# Mutating a minibinder against chemotaxis protein CheW

The target is chemotaxis protein CheW: MLFLLFEIGSTRYCIEASQVVEVTPLLCLRTLPFAPPYVSGLMNYRGGIVPVIDLSVLLGQKPSRPFFSTRIVLVHFRGADKGTHILGLMAEKATETISRQEEDFKTTGIAIGEARFLGKVVSDERGMIQRLETGQMLPESVQRLLFADTREAV

The starting binder is: DKDKKKGIIVPFIRYVSPEDLKKYLKRVKKLGALKVEILPDGDNYLVIAYYMFKSYDDIELFPAQ

Predicted complex (target, then binder):
């Protein structure tokens, strides 16, 4: 299985490549008032409106800086409404890949319910890589805020 | 026209089905990609296309495909 690698702070993360739509440079975002702090804003992607999550903030860190290496990883997101959406993830250095098998990943023993989007882990010579479960990133109430009446933009 | 070394090399990544691969590769070539990496993933492909830009401002004007 192919995985896209990226960084938040000094920690490496991965997502399954099949969940990726596209990786774009950091673009100007329209702010969304009353959204949780980890919602960085909205972007126009091919005429559709896509919400963008700042993974640094989601992980309890400072907001992402607008570095040249800062990217938006666009992923498929299956919502609680059973609809398919596109979600943007702001992260660093989203340009490397690894190939791993499902059995290479191990559970971390992290408490259930506090960080459900933090999945299993794998290691290489540089240390740990943590898999993110993108479908577990957003509470249902946030999903309703971000995806209501905007599944398809003109 | 003289010096391709003056610039910023930026990768663009897209996950592409086998049906769309030829069309997408033709488009990245038309847009002037310097290098293209094609990574198989099951029946699909992760395509990494590298472009050269003079500045970050030029990147924002580049069509995302």
């Amino acid at each position: 299985m192919l995985f896209l690698l990226f960084e938040i702070g000094s920690t490496r993360y991965c997502i399954e490549a099949s969940q990726v739509v596209e990786v774009t440079p950091l673009l100007c975002l329209r702010t969304l008032p009353f959204a949780p702090p980890y919602v960085s804003g909205l972007m126009n992607y091919r005429g559709g409106i896509v919400p963008v999550i700042d993974l640094s903030v989601l992980l309890g860190q400072k907001p992402s800086r607008p570095f040249f290496s800062t990217r938006i990883v666009l992923v498929h997101f299956r919502g609680a409404d059973k609809g398919t959406h596109i979600l943007g993830l702001m992260a660093e250095k989203a340009t490397e890949t690894i190939s791993r098998q499902e059995e290479d990943f191990k559970t971390t023993g992290i408490a259930i319910g506090e960080a459900r989007f933090l999945g299993k882990v794998v290691s290489d010579e540089r240390g740990m890589i943590q898999r993110l479960e993108t479908g577990q990133m957003l509470p249902e109430s946030v999903q309703r805020l971000l995806f209501a009446d905007t599944r398809e933009a003109v | 026209d003289k010096d391709k070394k003056k610039g910023i090399i930026v990768p663009f990544i897209r996950y592409v089905s086998p049906e769309d691969l030829k069309k997408y590769l033709k488009r990245v070539k038309k847009l002037g990609a310097l290098k293209v990496e094609i990574l198989p993933d099951g029946d699909n492909y992760l395509v990494i296309a590298y472009y050269m830009f003079k500045s970050y401002d030029d990147i924002e004007l580049f069509p995302a495909q």

All structures and binding effects here are computed, and none has been tested experimentally.

## Step 1: Y15V + A64F

The template, meaning the best design so far, is initially the starting binder. Its first-strand Y15 rests against target A17 and S18 and forms a backbone hydrogen bond with V21. Binder A64, in the second helix, has no steady contact. Which direction does binding move with Y15V + A64F?

Result: Sharply downward, in the prediction. The variant has no reliable placement on CheW. Valine may be too small to replace the ring, but either mutation could be responsible.

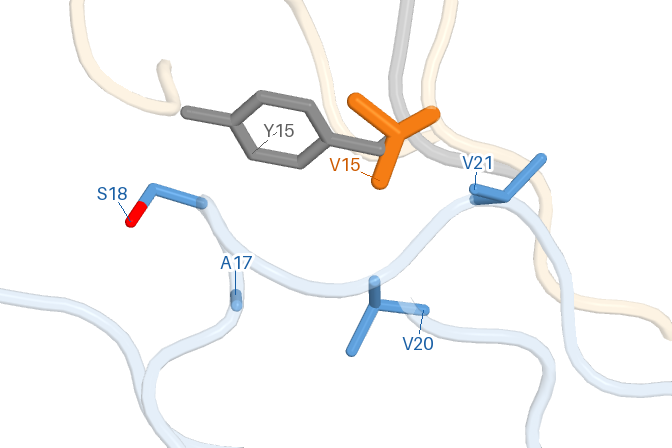
Y15V near target A17, S18 and V21, with the old side chain gray, the new one orange and target residues blue. Only one of the repeated predictions is pictured each time, with dashes for its possible hydrogen bonds; the description keeps to bonds found in a majority of the models.

## Step 2: P11E + D20N

Binder P11, in the first strand, touches target T95, while binder D20, in the first helix, has no steady partner. Does P11E + D20N send binding up or down, or leave it flat?

Result: Predicted binding goes up, and this variant becomes the template. E11 keeps target T95 and forms a salt bridge with R71, although binder I8 loses target F68. Since N20 makes no steady contact, the new charge pair is the likelier cause.

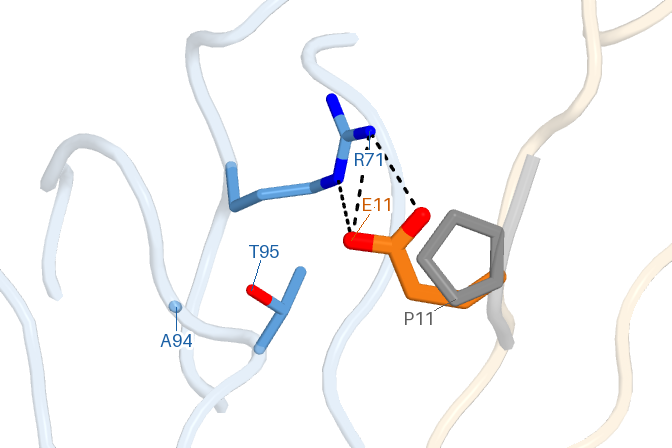
P11E near target R71, A94 and T95.

## Step 3: F12Y + I13V + Y15F

Along the binder's first strand, F12 touches target P25, I13 packs and pairs backbones with target V23, and Y15 meets target A17, S18 and V21. How would F12Y + I13V + Y15F change engagement with the target?

Result: It greatly weakens predicted engagement, leaving no dependable pose. Each change is chemically modest, which suggests that this strand needs a close fit.

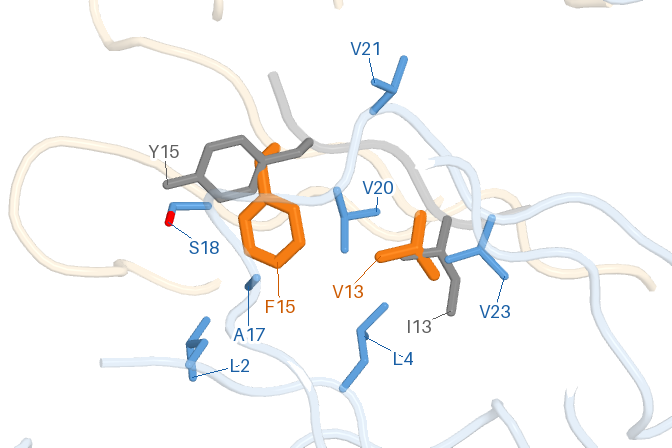
I13V and Y15F near target A17, S18, V21 and V23.

## Step 4: L46I

Binder L46, in the third strand, lies against target L2. How would binding shift if the binder took on L46I?

Result: It is expected to weaken greatly, and no clear binding arrangement emerges. Isoleucine matches leucine in size but branches nearer the backbone, so shape probably matters here, either for meeting target L2 or for the binder's own packing.

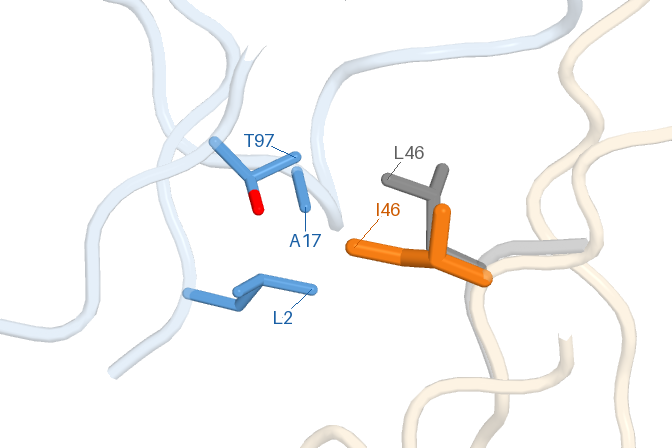
L46I, overlaid on the template's pose, near target L2, A17 and T97.

## Step 5: P63V

Binder P63, in the second helix, has no lasting contact with CheW. Would the P63V variant bind better or worse than the template?

Result: Far better, as modeled, and it becomes the template. V63 nestles against target T24, L27 and Y45 and forms a backbone hydrogen bond with R46. Binder A64 gains contacts with target N44 and R46, and binder F12 with target E22. Losses include the bond between binder Y15 and target V21. Replacing proline frees a backbone NH and relaxes the chain, which probably lets this end settle against CheW.

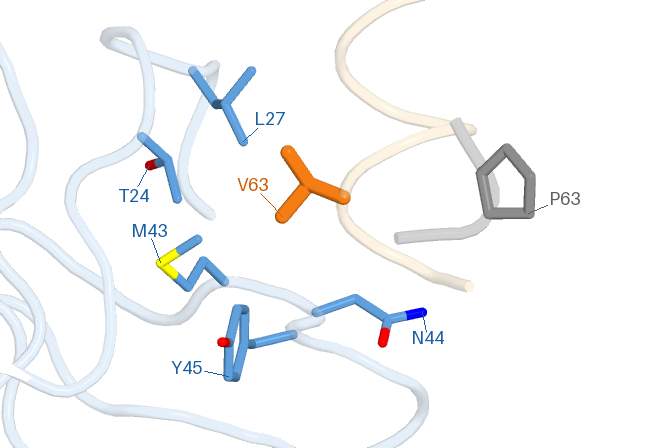
P63V near target T24, L27 and Y45, with the earlier binder overlaid on the variant's pose.

## Step 6: F12M + A64W

Binder F12 now covers target E22, T24 and P25. Binder A64 touches target N44 and makes backbone hydrogen bonds with R46 and G47. How does F12M + A64W stack up against the template?

Result: Far behind it in predicted binding. M12 loses target E22, W64 keeps only target N44, and binder V63 loses target Y45 and R46. Bulky tryptophan may pry this end away, though methionine could also contribute.

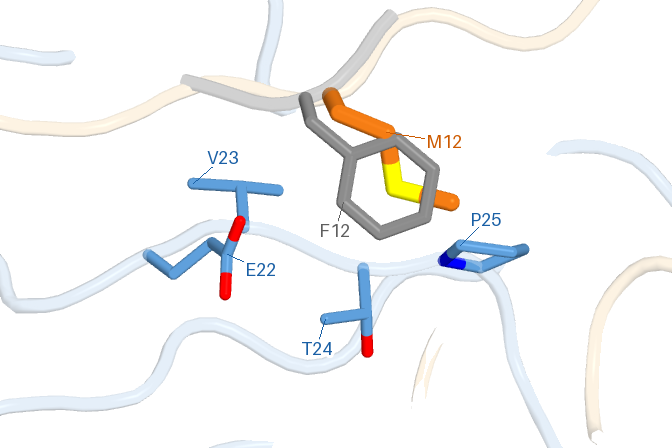
F12M near target E22, T24 and P25.

## Step 7: F12L + I59E

Binder F12 shares target P25 with the binder's second-helix I59, which also touches target L27. Which direction does binding move with F12L + I59E?

Result: Steeply downward, by prediction. L12 loses target E22, E59 loses target L27, and binder A64 loses target N44 and R46, despite some gains elsewhere. Removing a ring and placing a charge beside nonpolar residues are both plausible costs.

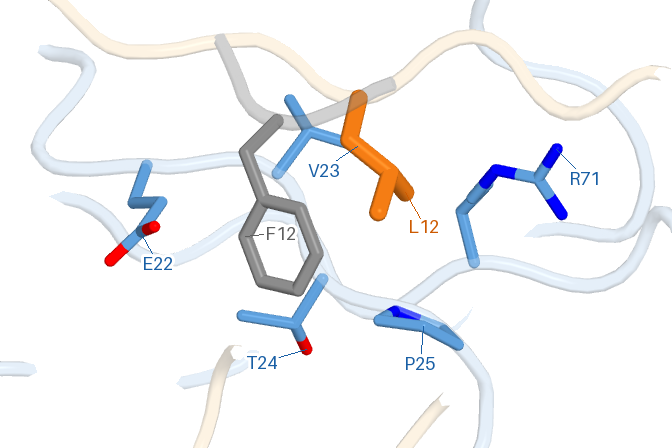
F12L near target E22, T24, P25 and R71.

## Step 8: D3N + I59V + E60D

Binder D3 sits in a loop without steady target contact. In the second helix, I59 leans on target P25 and L27, and E60 grazes target L27 and C28. Up, down or flat: how does D3N + I59V + E60D affect binding?

Result: Computed binding is far down. N3 remains uninvolved, V59 reaches only target P25, and D60 lies against target L27. Trading a nonpolar neighbor of that leucine for a charged one may be unfavorable.

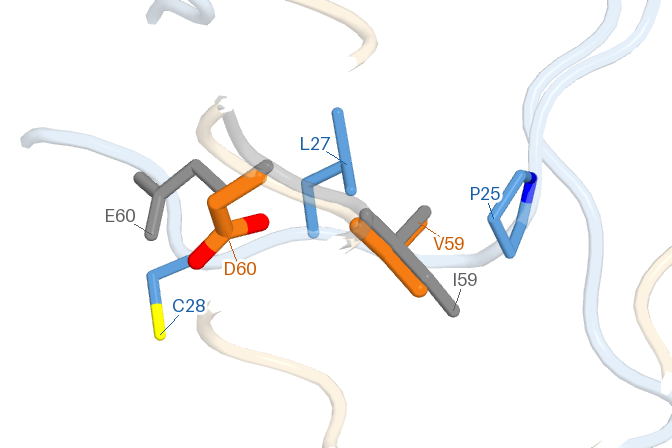
I59V and E60D near target P25, L27 and C28.

## Step 9: L39V + L46F + I59M

Binder L39, in the second strand, joins L46 against target L2, while binder I59 touches target P25 and L27. How would L39V + L46F + I59M change engagement?

Result: Modeled engagement weakens greatly. F46 reaches target L2, A17, V20 and T97, but V39 only brushes target L2. M59 loses target L27, and binder V63 loses target T24. The ring's wider reach apparently cannot offset poorer packing elsewhere, or may itself disturb the fit.

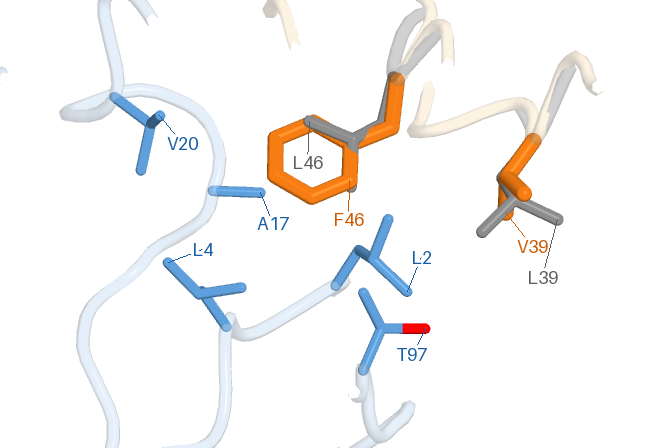
L46F and L39V near target L2, A17, V20 and T97.

## Step 10: R14F + D41E + Q65E

The binder's first-strand R14 forms a salt bridge with target E22, though it lies near the like-charged target R46. Second-strand D41 touches target L2 and hydrogen-bonds to its backbone, and the binder's terminal Q65 skims target R46. How would binding shift with R14F + D41E + Q65E?

Result: It is predicted to weaken severely, with no trustworthy pose. Removing the salt bridge or lengthening the side chain at position 41 could explain this.

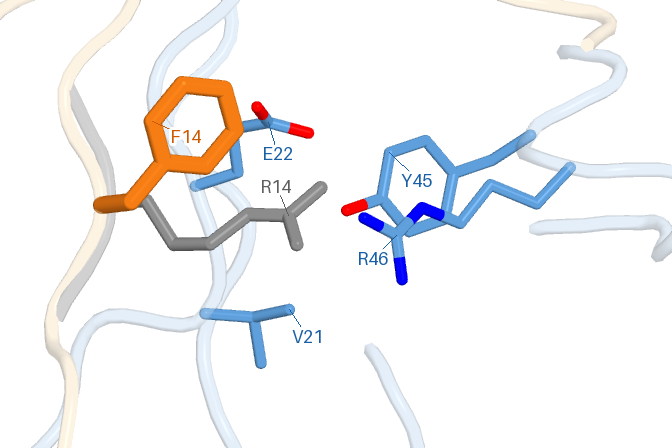
R14F, overlaid on the template's pose, near target E22, Y45 and R46.

## Step 11: A64S

Binder A64 sits against target N44 and bonds through its backbone to target R46 and G47. Would the A64S variant bind better or worse than the template?

Result: Neither; predicted binding is about the same, and the template keeps alanine. S64 preserves the same contacts, probably because it is also small and the hydrogen bonds use the backbone.

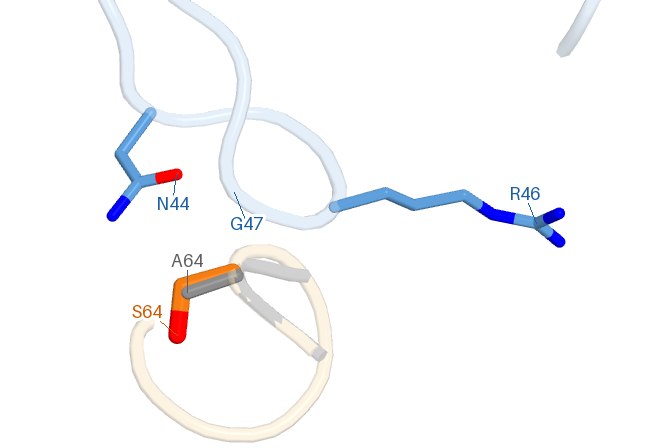
A64S near target N44, R46 and G47.

## Step 12: F12M + D41Q

Binder F12 spans target E22, T24 and P25, and binder D41 hydrogen-bonds to the backbone of target L2. How does F12M + D41Q compare with the template?

Result: Its expected binding falls far behind. M12 loses target P25, and Q41 still touches target L2 but lacks the hydrogen bond. Either loss could account for the drop.

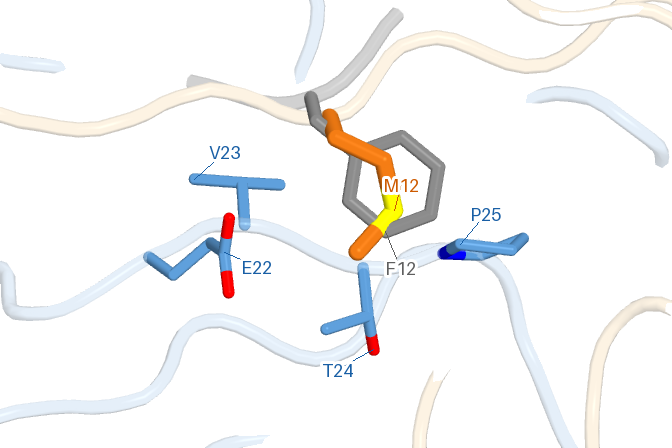
F12M beside target E22, V23, T24 and P25.

## Step 13: F12Y

The ring of binder F12 lies across target E22, T24 and P25. Which direction does binding move when F12Y adds a hydroxyl?

Result: Far downward, in the model. Y12 keeps those contacts and adds a hydrogen bond to target E22, while binder E11 regains target T95 and binder A64 loses target N44. The contacts do not explain so large a drop, although partly burying the hydroxyl might be costly.

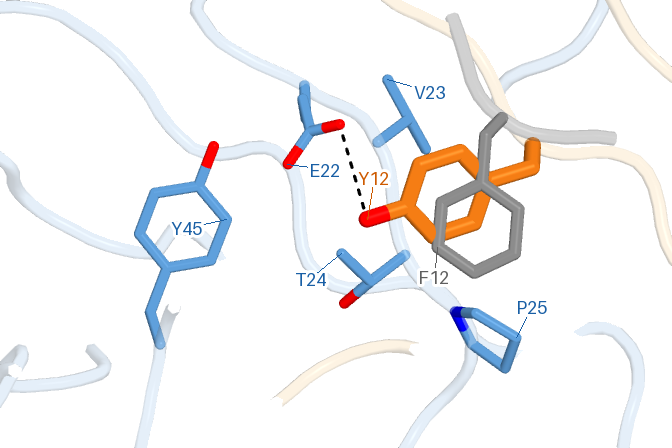
F12Y near target E22, T24, P25 and Y45.

## Step 14: E11N + V63L + A64S

Binder E11 pairs with target R71. Binder V63 contacts target T24, L27, Y45 and R46, and binder A64 contacts target N44, R46 and G47. Is binding up, down or flat with E11N + V63L + A64S?

Result: Down by a wide predicted margin. N11 replaces the salt bridge with hydrogen bonds, L63 keeps valine's partners, and S64 holds only target G47. Because A64S alone is neutral, the lost charge or the larger leucine seems the likelier cause.

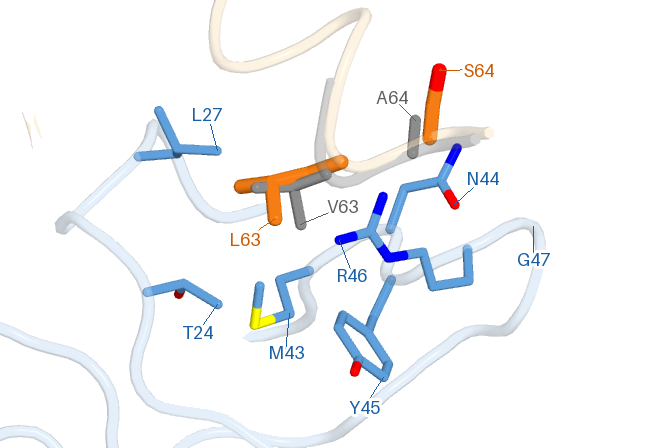
V63L and A64S near target T24, L27, N44, Y45 and G47.

## Step 15: V10T + Y15S + V63Q

In the binder's first strand, V10 touches target P25 and F68, and Y15 touches target A17 and S18. Binder V63 sits among target T24, L27 and Y45. How would V10T + Y15S + V63Q change engagement?

Result: It weakens computed engagement drastically, and the binder finds no well-defined position. Making these packing residues more polar probably removes hydrophobic support, but their separate effects are unknown.

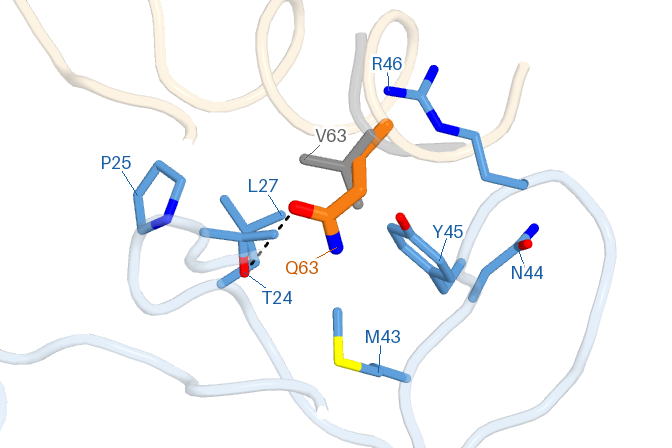
V63Q near target T24, L27 and Y45.

## Step 16: V10E + Y56Q + E60D

Binder V10 rests on target P25 and F68. In the second helix, Y56 only grazes target L26 and F68, as E60 does target L27 and C28. How would binding shift if the binder took on V10E + Y56Q + E60D?

Result: It is predicted to strengthen, and all three mutations are kept. E10 retains target P25, while Q56 and D60 hydrogen-bond to the backbones of target L26 and C28, respectively. Binder E11 adds packing against target R71, and binder F12 loses target E22. Turning glancing contacts into hydrogen bonds plausibly helps. E60D also appears in step 8, so its value may depend on its neighbors or be masked there.

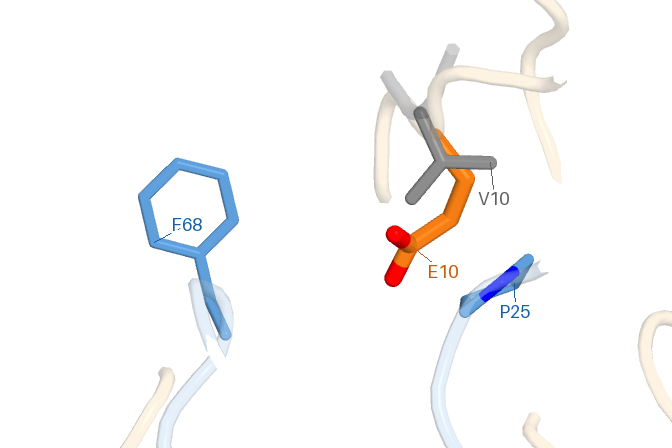
V10E near target P25 and F68.

## The design with V10E + P11E + D20N + Y56Q + E60D + P63V

The best design combines steps 2, 5 and 16 and is predicted to bind far better than the starting binder, with a well-defined interface.

Its sequence is: DKDKKKGIIEEFIRYVSPENLKKYLKRVKKLGALKVEILPDGDNYLVIAYYMFKSQDDIDLFVAQ

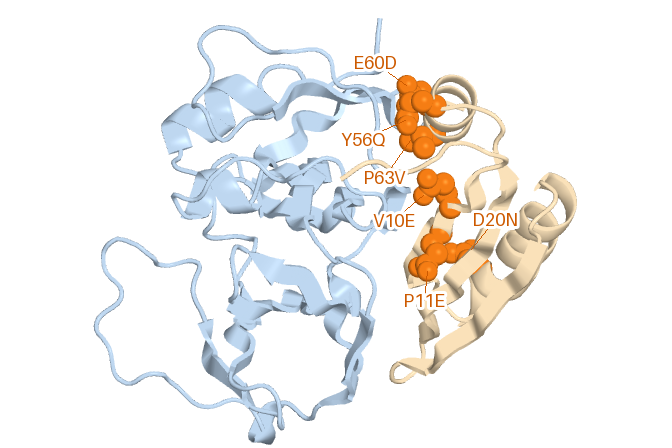
The final complex, with the target pale blue, the binder pale orange and side chains that differ from the start as orange spheres.

## What CheW wants from a binder

Along the binder's first strand, the predictions favor glutamate at 11 facing target R71, phenylalanine at 12 over target T24 and P25, I13 pairing with target V23, and Y15 against target A17 and S18. Around target L2, they favor keeping binder L39, L46 and the short, hydrogen-bonding D41.

In the second helix, they favor valine at 63 against target T24, L27 and Y45, with a small residue at 64. Polar Q56 and D60, which arrive together with E10, appear to suit the target backbone at L26 and C28.

The clearest things to avoid are proline at 63, tyrosine at 12 and isoleucine at 46, each isolated by a single mutation. Evidence against nonaromatic residues at 12, bulk at 64, or replacing binder R14 or I59 comes only from combined mutations, and neither R14 nor I59 makes a steady contact in the final model.